Biochemist: The target is a secretion system C-terminal sorting domain-containing protein from Epilithonimonas.

Target sequence: MAIVKIFPNPVQDYVNIESEKNFIAYEIIDGSGKSILNKDFKSPKIDISNLKTGVYFIKLKSLSNETNVVKFIKK

Starting antibody Fv: VH: EVQLQESGPSLVKPSQTLSLTCSVTGDSITFDFWSWIRKFPGNKLEYMGYIITEDDAYYHPSLKSRISITRDTSKNQYYLQLNSVTTEDTATYYCASIMRFVWGAGTTVTVSS VL: DIVLTQSPATLSVTPGDSVSLSCRASQSVDDYLHWYQQKSHESPRLLIKYANRLQSGIPSRFSGSGSGTDFTLSINSVETEDFGMYFCQQFGGDPRTFGGGTKLEIK

A model of the two together, with the target as the first chain:
């Protein structure tokens, strides 16, 4: 059973988050481990158009303080 | 507070495999860039590689043919294997959490006949 | 590989002096550079992250500046506990690399 799905992947401008969980925040971490963005989760559609091409991770935080991490590739 | 501790042999013979364990305490081994770094005699540091998940590891290109980094979440540990060692692999080996900026105390490994 | 050249190799000072340590990268690493301190028989300790962000718990006499290729670690009024090795480390390009270090020693 998939807990969190993202699409498209690779992605150019917008990452869509699909999950049964209710998230309150997200953090985007680049392939080097640097935290790039840390924002409230207001929409399952996340604008990443300003990111450089590369590998990233999105860390999603739920109301219960549980986290889910999903890898994506920015084109 | 997260703590990392290296363990393994202090002496390994040339051509053998060096195997080290990093034990993590104070938190579960979750998302991070769980790293191995070594310091040679003469104070030169080399970033050997890291593991994020069982399927997602990075290795220094010069080591890629003989290095393996793996993890075991049930034991809260991650591991270094370095095959076919030579005396040039004599170093102090550190495990480290990149996102928490925490290093182990280091373990010195001598490769000698 | 991105080469980090640290200078000087050794810096001999008296407690109370203010010093600057240089780290120069062979190509731009933007702000993807950390500064570490390592004393004898200890593991490295993070001082400055992302070129200029002071790590929690590190005295404010430490500061970092620079971006791209030229980076400086400054220590205002060196204290006796500051003697030891200082390394810069880049993670803006693969493989990640360290500088050769600067030894800060008592004059």
């Amino acid at each position: 059973m998939a807990i969190v799905k993202i699409f498209p992947n690779p992605v150019q401008d917008y990452v869509n988050i699909e999950s049964e969980k209710n998230f309150i925040a997200y953090e985007i971490i680049d392939g080097s481990g640097k935290s790039i963005l840390n924002k409230d989760f207001k929409s399952p559609k996340i604008d990443i158009s300003n990111l450089k091409t590369g590998v990233y991770f999105i860390k999603l935080k739920s109301l219960s303080n549980e986290t889910n991490v999903v890898k994506f590739i920015k084109k | 507070e997260v703590q990392l501790q290296e363990s393994g042999p202090s002496l390994v013979k040339p051509s053998q495999t060096l195997s080290l364990t990093c034990s993590v305490t104070g938190d579960s081994i979750t998302f991070d860039f769980w790293s191995w770094i070594r310091k040679f005699p003469g104070n030169k540091l080399e970033y050997m590689g890291y593991i994020i998940t069982e399927d997602d590891a990075y290795y220094h290109p010069s080591l890629k043919s003989r290095i393996s980094i793996t993890r075991d979440t049930s034991k809260n540990q991650y591991y270094l294997q370095l095959n076919s060692v030579t005396t040039e692999d004599t170093a102090t080996y550190y495990c480290a959490s990149i996102m928490r900026f925490v290093w182990g105390a280091g373990t010195t490994v001598t490769v000698s006949s | 590989d991105i080469v980090l050249t640290q200078s000087p190799a050794t810096l001999s000072v008296t407690p109370g002096d203010s010093v600057s340590l240089s780290c120069r990268a062979s190509q731009s690493v933007d702000d993807y550079l950390h500064w570490y301190q390592q004393k004898s028989h200890e593991s490295p300790r993070l001082l400055i992250k992302y070129a200029n962000r002071l790590q929690s718990g590190i005295p404010s006499r430490f500061s970092g500046s620079g971006s791209g290729t030229d980076f400086t670690l400054s220590i205002n009024s060196v204290e006796t506990e500051d003697f030891g090795m200082y390394f810069c480390q880049q993670f803006g390009g693969d493989p990640r690399t360290f500088g050769g270090g600067t030894k800060l020693e008592i004059k």

Structural biologist: Every structure and binding outcome here is a prediction from a modelled interface, not a measurement.

Biochemist: Numbering sequentially along each chain, the first trial puts tyrosine in place of VH Phe31 and leucine in place of VH Ile52. What happens?

Structural biologist: The pair is predicted to impair binding severely, leaving no reliable pose. In the starting design, Phe31 in CDR-H1 lies against the target's Ile29, Phe57 and Val69, while Ile52 in CDR-H2 also touches that Phe57. An added hydroxyl or shifted branch may fit this hydrophobic strand surface poorly.

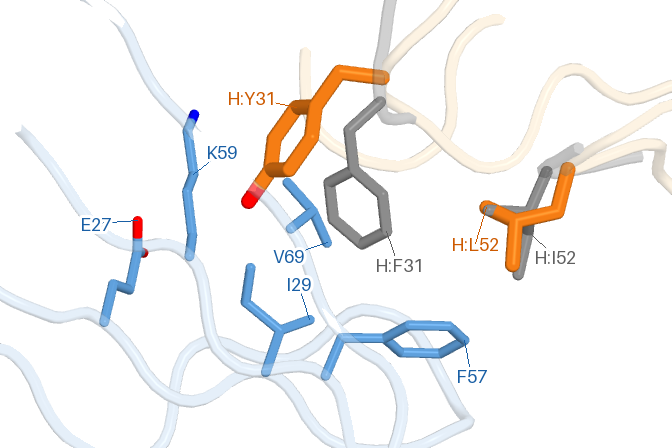
Tyrosine at VH 31 and leucine at VH 52 overlaid on the earlier pose near target Ile29, Phe57 and Val69, with old side chains gray, new ones orange and target residues blue. These views use one predicted model apiece and draw its polar contacts as dashes; the discussion ignores those that don't recur across predictions.

Biochemist: What about glutamate in place of VL Tyr50 and tyrosine in place of VL Phe91?

Structural biologist: This comes out ahead in the prediction, and both mutations enter the running best. In CDR-L3, Phe91 only rests against the target's Ser32; Tyr91 adds a backbone hydrogen bond to it and reaches the target's Lys34. Glu50 in CDR-L2 keeps the tyrosine's contact with that lysine. It forms no salt bridge, though negative charge plausibly suits the spot.

Nearby, VL Arg53 loses its like-charge approach to the lysine. VH Met99 gains contact with target Gly33, and VL Arg96 stops packing against target Ser32. Neither mutation can take sole credit.

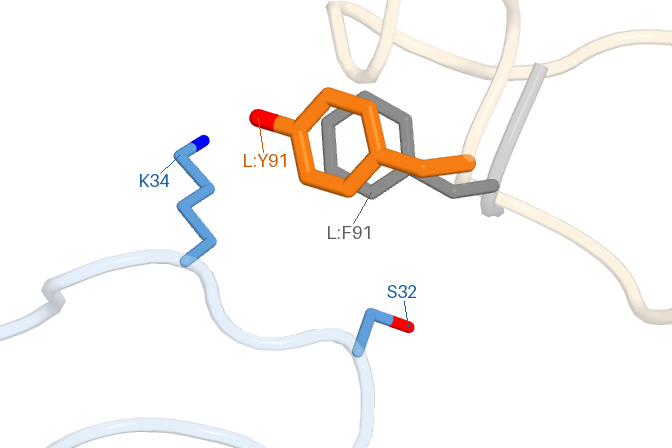
Tyrosine at VL 91 beside target Ser32 and Lys34.

Biochemist: And tyrosine in place of VH Phe33, with asparagine in place of VH Met99?

Structural biologist: That is predicted to be harmful. Tyr33 in CDR-H1 preserves phenylalanine's packing on the target's Gly31–Ser32–Gly33 loop and adds hydrogen bonds to the backbone of target Asp30, Gly31 and Gly33. VH Phe31 also picks up target Lys59. But in CDR-H3, the shorter Asn99 only grazes target Ile29 and Gly33, where methionine sits snugly. That loss may outweigh the new bonds.

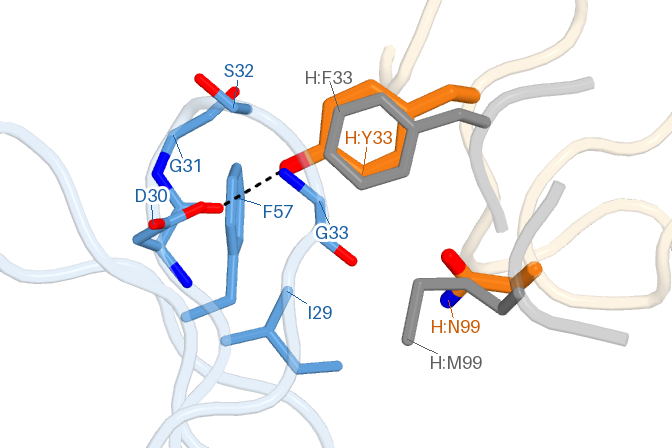
Tyrosine at VH 33 and asparagine at VH 99 near target Ile29 and Asp30 through Gly33.

Biochemist: How does leucine in place of VH Phe33 fare with serine in place of VL Asp31?

Structural biologist: It falls far behind in the prediction, with no dependable placement on the target. Leucine lacks the flat face that suits an exposed, glycine-rich loop. Serine, in CDR-L1, cannot replace aspartate's salt bridge to the target's Lys34. Either loss could matter.

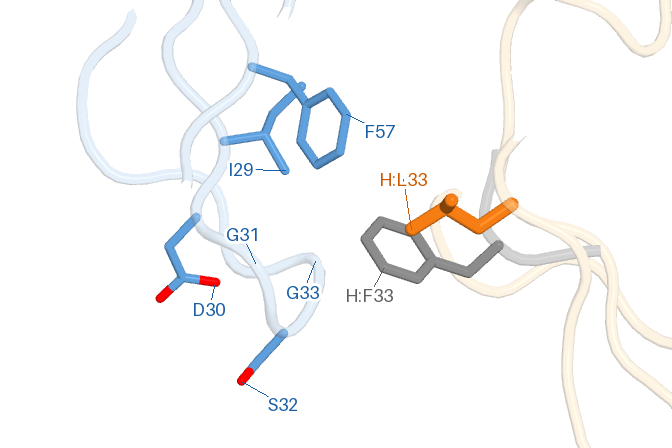
Leucine at VH 33 overlaid on the earlier pose by target Gly31, Ser32 and Gly33.

Biochemist: Suppose we have leucine in place of VH Phe31 and valine in place of VH Phe33?

Structural biologist: Binding is predicted to be badly impaired, and no convincing complex forms. Both replacements are hydrophobic but smaller than the rings covering the target's strand patch and loop, so hydrophobicity alone seems insufficient.

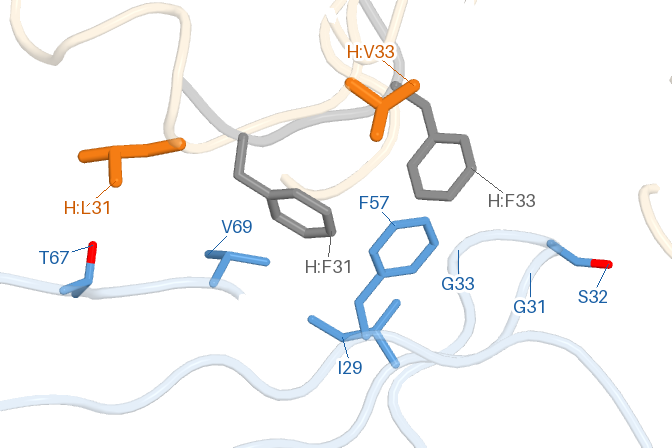
Leucine at VH 31 and valine at VH 33 overlaid on the earlier pose near target Ile29, Gly31, Phe57 and Val69.

Biochemist: Next is glutamate in place of VH Asp56, with leucine in place of VL Tyr32.

Structural biologist: The combination is predicted to be very harmful, and the pose becomes uncertain. Asp56 in CDR-H2 makes a salt bridge with the target's Lys71; glutamate retains the charge but reaches farther. Tyr32 in CDR-L1 hydrogen-bonds to target Asp30 and packs against that residue, Ser32 and Lys34. Leucine has neither its hydroxyl nor its ring, which looks like the greater chemical loss.

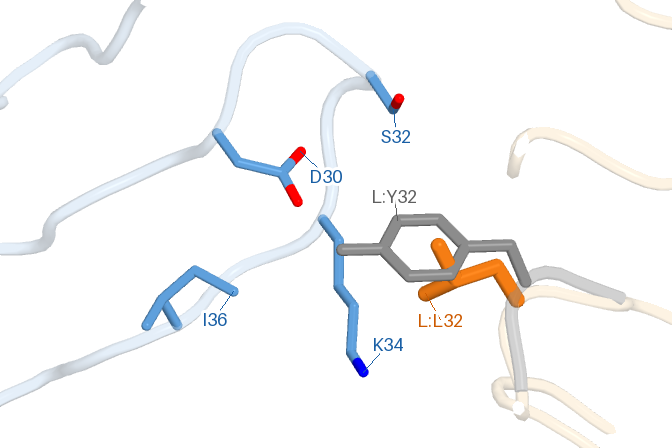
Leucine at VL 32 overlaid on the earlier pose near target Asp30, Ser32 and Lys34.

Biochemist: What follows from aspartate in place of VH Phe31 and tryptophan in place of VL Asp31?

Structural biologist: The design comes out far behind in the prediction and docks differently. The new VH aspartate just brushes target Pro44, and the tryptophan lies against target Ile3. Putting a charge at the hydrophobic patch while removing the acid paired with target Lys34 probably undermines the original arrangement.

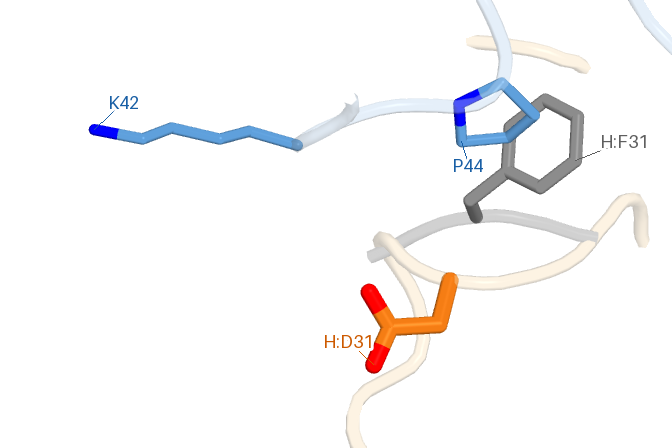
Aspartate at VH 31 near target Lys42 and Pro44, with the old binder overlaid on the variant's pose.

Biochemist: And histidine in place of VH Phe33, plus tryptophan in place of VH Asp56?

Structural biologist: These are predicted to impair binding greatly, with no trustworthy pose. Histidine offers the target's loop a smaller, more polar ring, and bulky tryptophan gives up the salt bridge to target Lys71. Their effects cannot be separated.

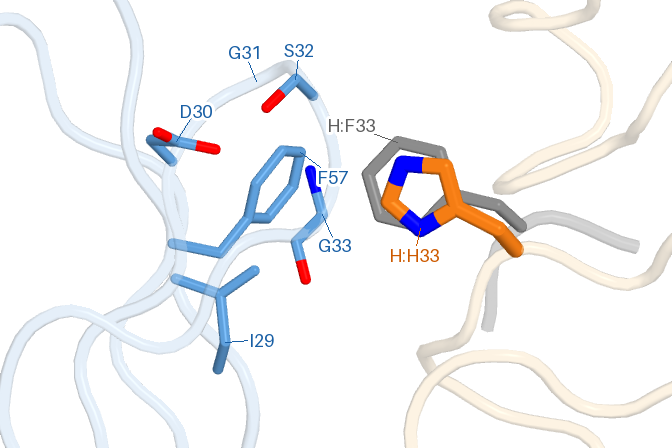
Histidine at VH 33 beside target Gly31, Ser32 and Gly33.

Biochemist: How about methionine in place of VH Ile52 and tyrosine in place of VH Asp56?

Structural biologist: The pair comes out behind in the prediction. Methionine maintains isoleucine's contact with the target's Phe57, and tyrosine joins it there, abandoning the salt bridge to target Lys71. VL Tyr91 also loses touch with target Lys34. The extra packing apparently does not repay those losses.

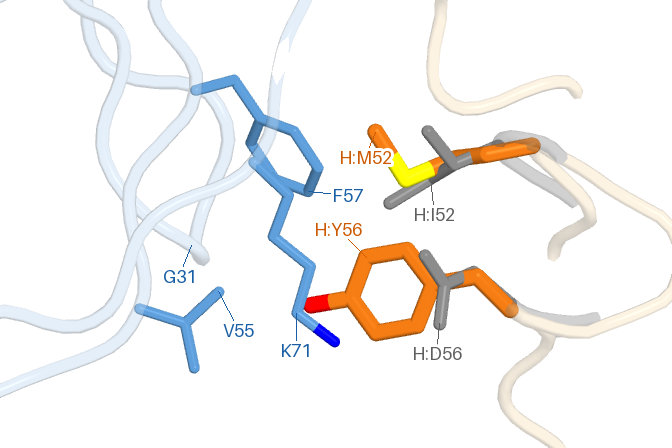
Methionine at VH 52 and tyrosine at VH 56 near target Phe57 and Lys71.

Biochemist: Another trial has leucine in place of VH Phe33 and glutamine in place of VL Tyr91.

Structural biologist: It is predicted to be strongly harmful, and the model settles on no clear pose. Both original rings touch the target's Ser32, so this strips aromatic packing from the same loop through both chains. Glutamine could still offer a backbone hydrogen bond, but not a ring's broad surface.

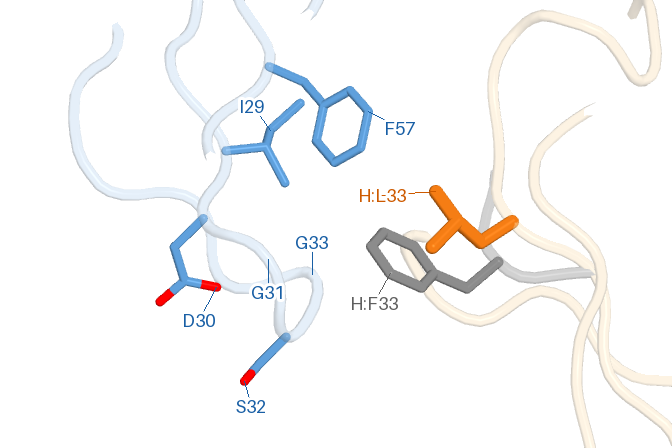
Leucine at VH 33 superposed on the earlier pose near target Gly31, Ser32 and Gly33.

Biochemist: What of lysine in place of VH Phe31 and phenylalanine in place of VL Tyr32?

Structural biologist: A large impairment of binding is predicted, without a credible pose. Lysine brings charge to the hydrophobic patch. Phenylalanine keeps the ring but removes the hydroxyl available to target Asp30. With both changed, the hydroxyl's own worth stays unknown.

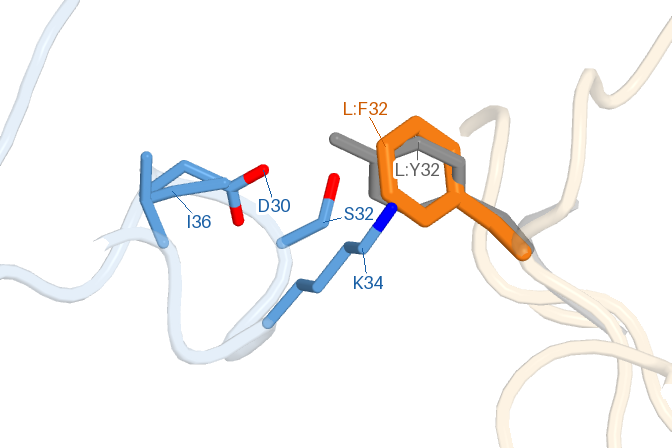
Phenylalanine at VL 32 overlaid on the earlier pose near target Asp30, Ser32 and Lys34.

Biochemist: And tyrosine in place of VH Asp32, with phenylalanine in place of VL Tyr91?

Structural biologist: That lands far behind in the prediction, with the docking unresolved. The contacts explain little: VH Asp32 has no steady target partner, and the starting design docks with VL Phe91. The aspartate might help shape CDR-H1 between its contacting phenylalanines, or VL Glu50 might work better alongside Tyr91.

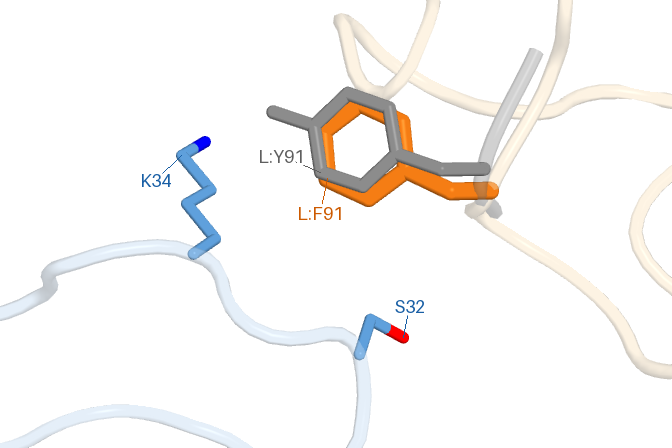
Phenylalanine at VL 91 beside target Ser32 and Lys34.

Biochemist: What happens with valine in place of VH Phe31 and serine in place of VL Asp31?

Structural biologist: They are predicted to be very harmful, and the antibody shifts to another pose. Valine contacts the target's Phe41, Lys42, Ser43 and Pro44, while serine skims target Ile3. A small side chain and a missing salt bridge may leave too little to hold the original site.

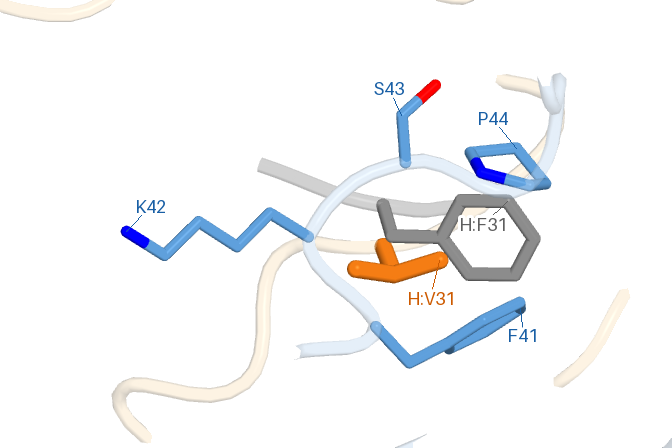
Valine at VH 31 by target Phe41 through Pro44, with the old binder overlaid on the variant's pose.

Biochemist: Then glutamine in place of VH Phe31, together with leucine in place of VL Tyr32?

Structural biologist: This is predicted to impair binding sharply, and no firm pose emerges. Both swaps look mismatched: a polar amide for the ring on target Ile29, Phe57 and Val69, and a purely nonpolar side chain for the hydrogen-bond partner of target Asp30.

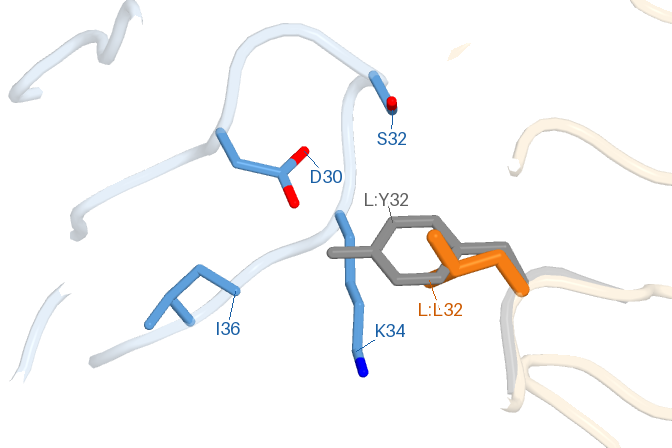
Leucine at VL 32 superposed on the earlier pose beside target Asp30, Ser32 and Lys34.

Biochemist: How do tyrosine in place of VH Phe31 and phenylalanine in place of VL Tyr91 do?

Structural biologist: They come out far behind in the prediction, again without a reliable complex. Only hydroxyls change. Since VL Phe91 is compatible with the starting pose, and VH Tyr31 also features in the first trial, suspicion falls on a hydroxyl at the hydrophobic patch, though it is never tested alone.

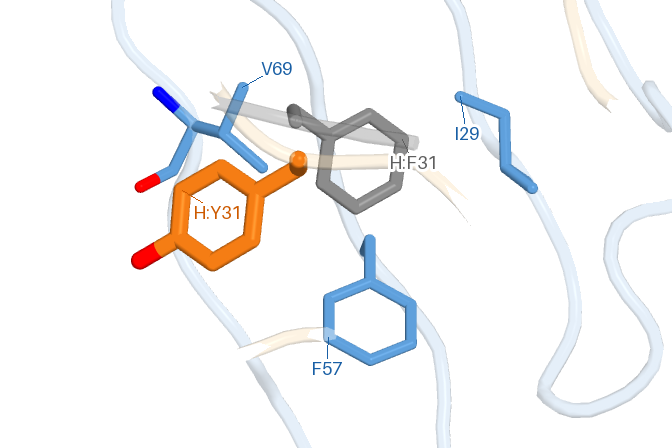
Tyrosine at VH 31 overlaid on the earlier pose against target Ile29, Phe57 and Val69.

Biochemist: And aspartate in place of VH Phe31, with glutamate in place of VH Asp56?

Structural biologist: The result is predicted to be severely harmful, with no well-defined pose. Glutamate could in principle still pair with target Lys71. The likelier problem is aspartate, which sacrifices the ring's packing and would be costly to bury against nonpolar residues.

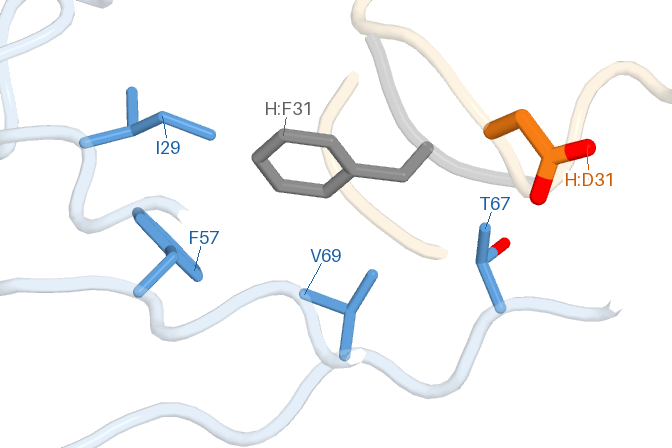
Aspartate at VH 31 overlaid on the earlier pose near target Ile29, Phe57 and Val69.

Biochemist: What about isoleucine in place of VH Ala57 and arginine in place of VH Met99?

Structural biologist: Together they are predicted to improve binding, and both join the running best. Arginine keeps methionine's packing on the target's Ile29 and adds a salt bridge to target Glu27. It gives up target Gly33 and approaches the like-charged target Lys59, while VL Tyr91 loses contact with target Lys34. VH position 57, in CDR-H2, makes no steady contact before or after. The new bridge is the likeliest explanation, but isoleucine could contribute indirectly.

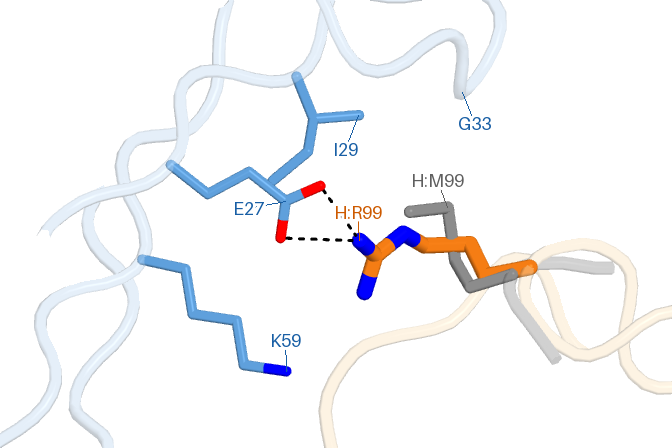
Arginine at VH 99 among target Glu27, Ile29, Gly33 and Lys59.

Biochemist: Which design is best overall?

Structural biologist: The one carrying VH Ile57 and Arg99 with VL Glu50 and Tyr91. It comes out far ahead of the start in the prediction, with a confidently modelled interface.

Its sequence: VH: EVQLQESGPSLVKPSQTLSLTCSVTGDSITFDFWSWIRKFPGNKLEYMGYIITEDDIYYHPSLKSRISITRDTSKNQYYLQLNSVTTEDTATYYCASIRRFVWGAGTTVTVSS VL: DIVLTQSPATLSVTPGDSVSLSCRASQSVDDYLHWYQQKSHESPRLLIKEANRLQSGIPSRFSGSGSGTDFTLSINSVETEDFGMYFCQQYGGDPRTFGGGTKLEIK

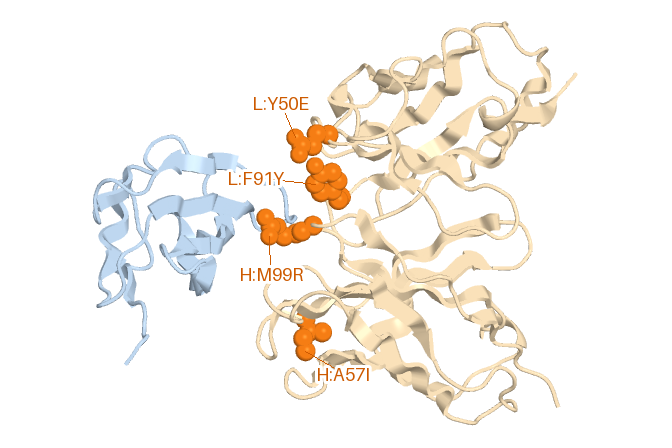
The whole final complex, with the target pale blue, the binder pale orange and side chains that differ from the start as orange spheres.

Biochemist: So what does this target want from a binder?

Structural biologist: The predictions favor phenylalanine at VH 31 on the target's Ile29, Phe57 and Val69, with VH Ile52 packing alongside. They favor rings around the target's loop from Gly31 to Lys34: VH Phe33, VL Tyr91 and VL Tyr32, which also hydrogen-bonds to target Asp30. VL Arg96 adds a hydrogen bond to the backbone of target Ser32.

Complementary charges surround this core: VL Asp31 and Glu50 by target Lys34, VH Asp56 at target Lys71, and VH Arg99, long enough to cover target Ile29 and reach target Glu27.

Because the mutations come in pairs, individual preferences remain inferences. Still, the predictions argue against shrinking the contacting rings, adding polarity at VH 31, putting a short side chain at VH 99, or trading salt bridges for bulk.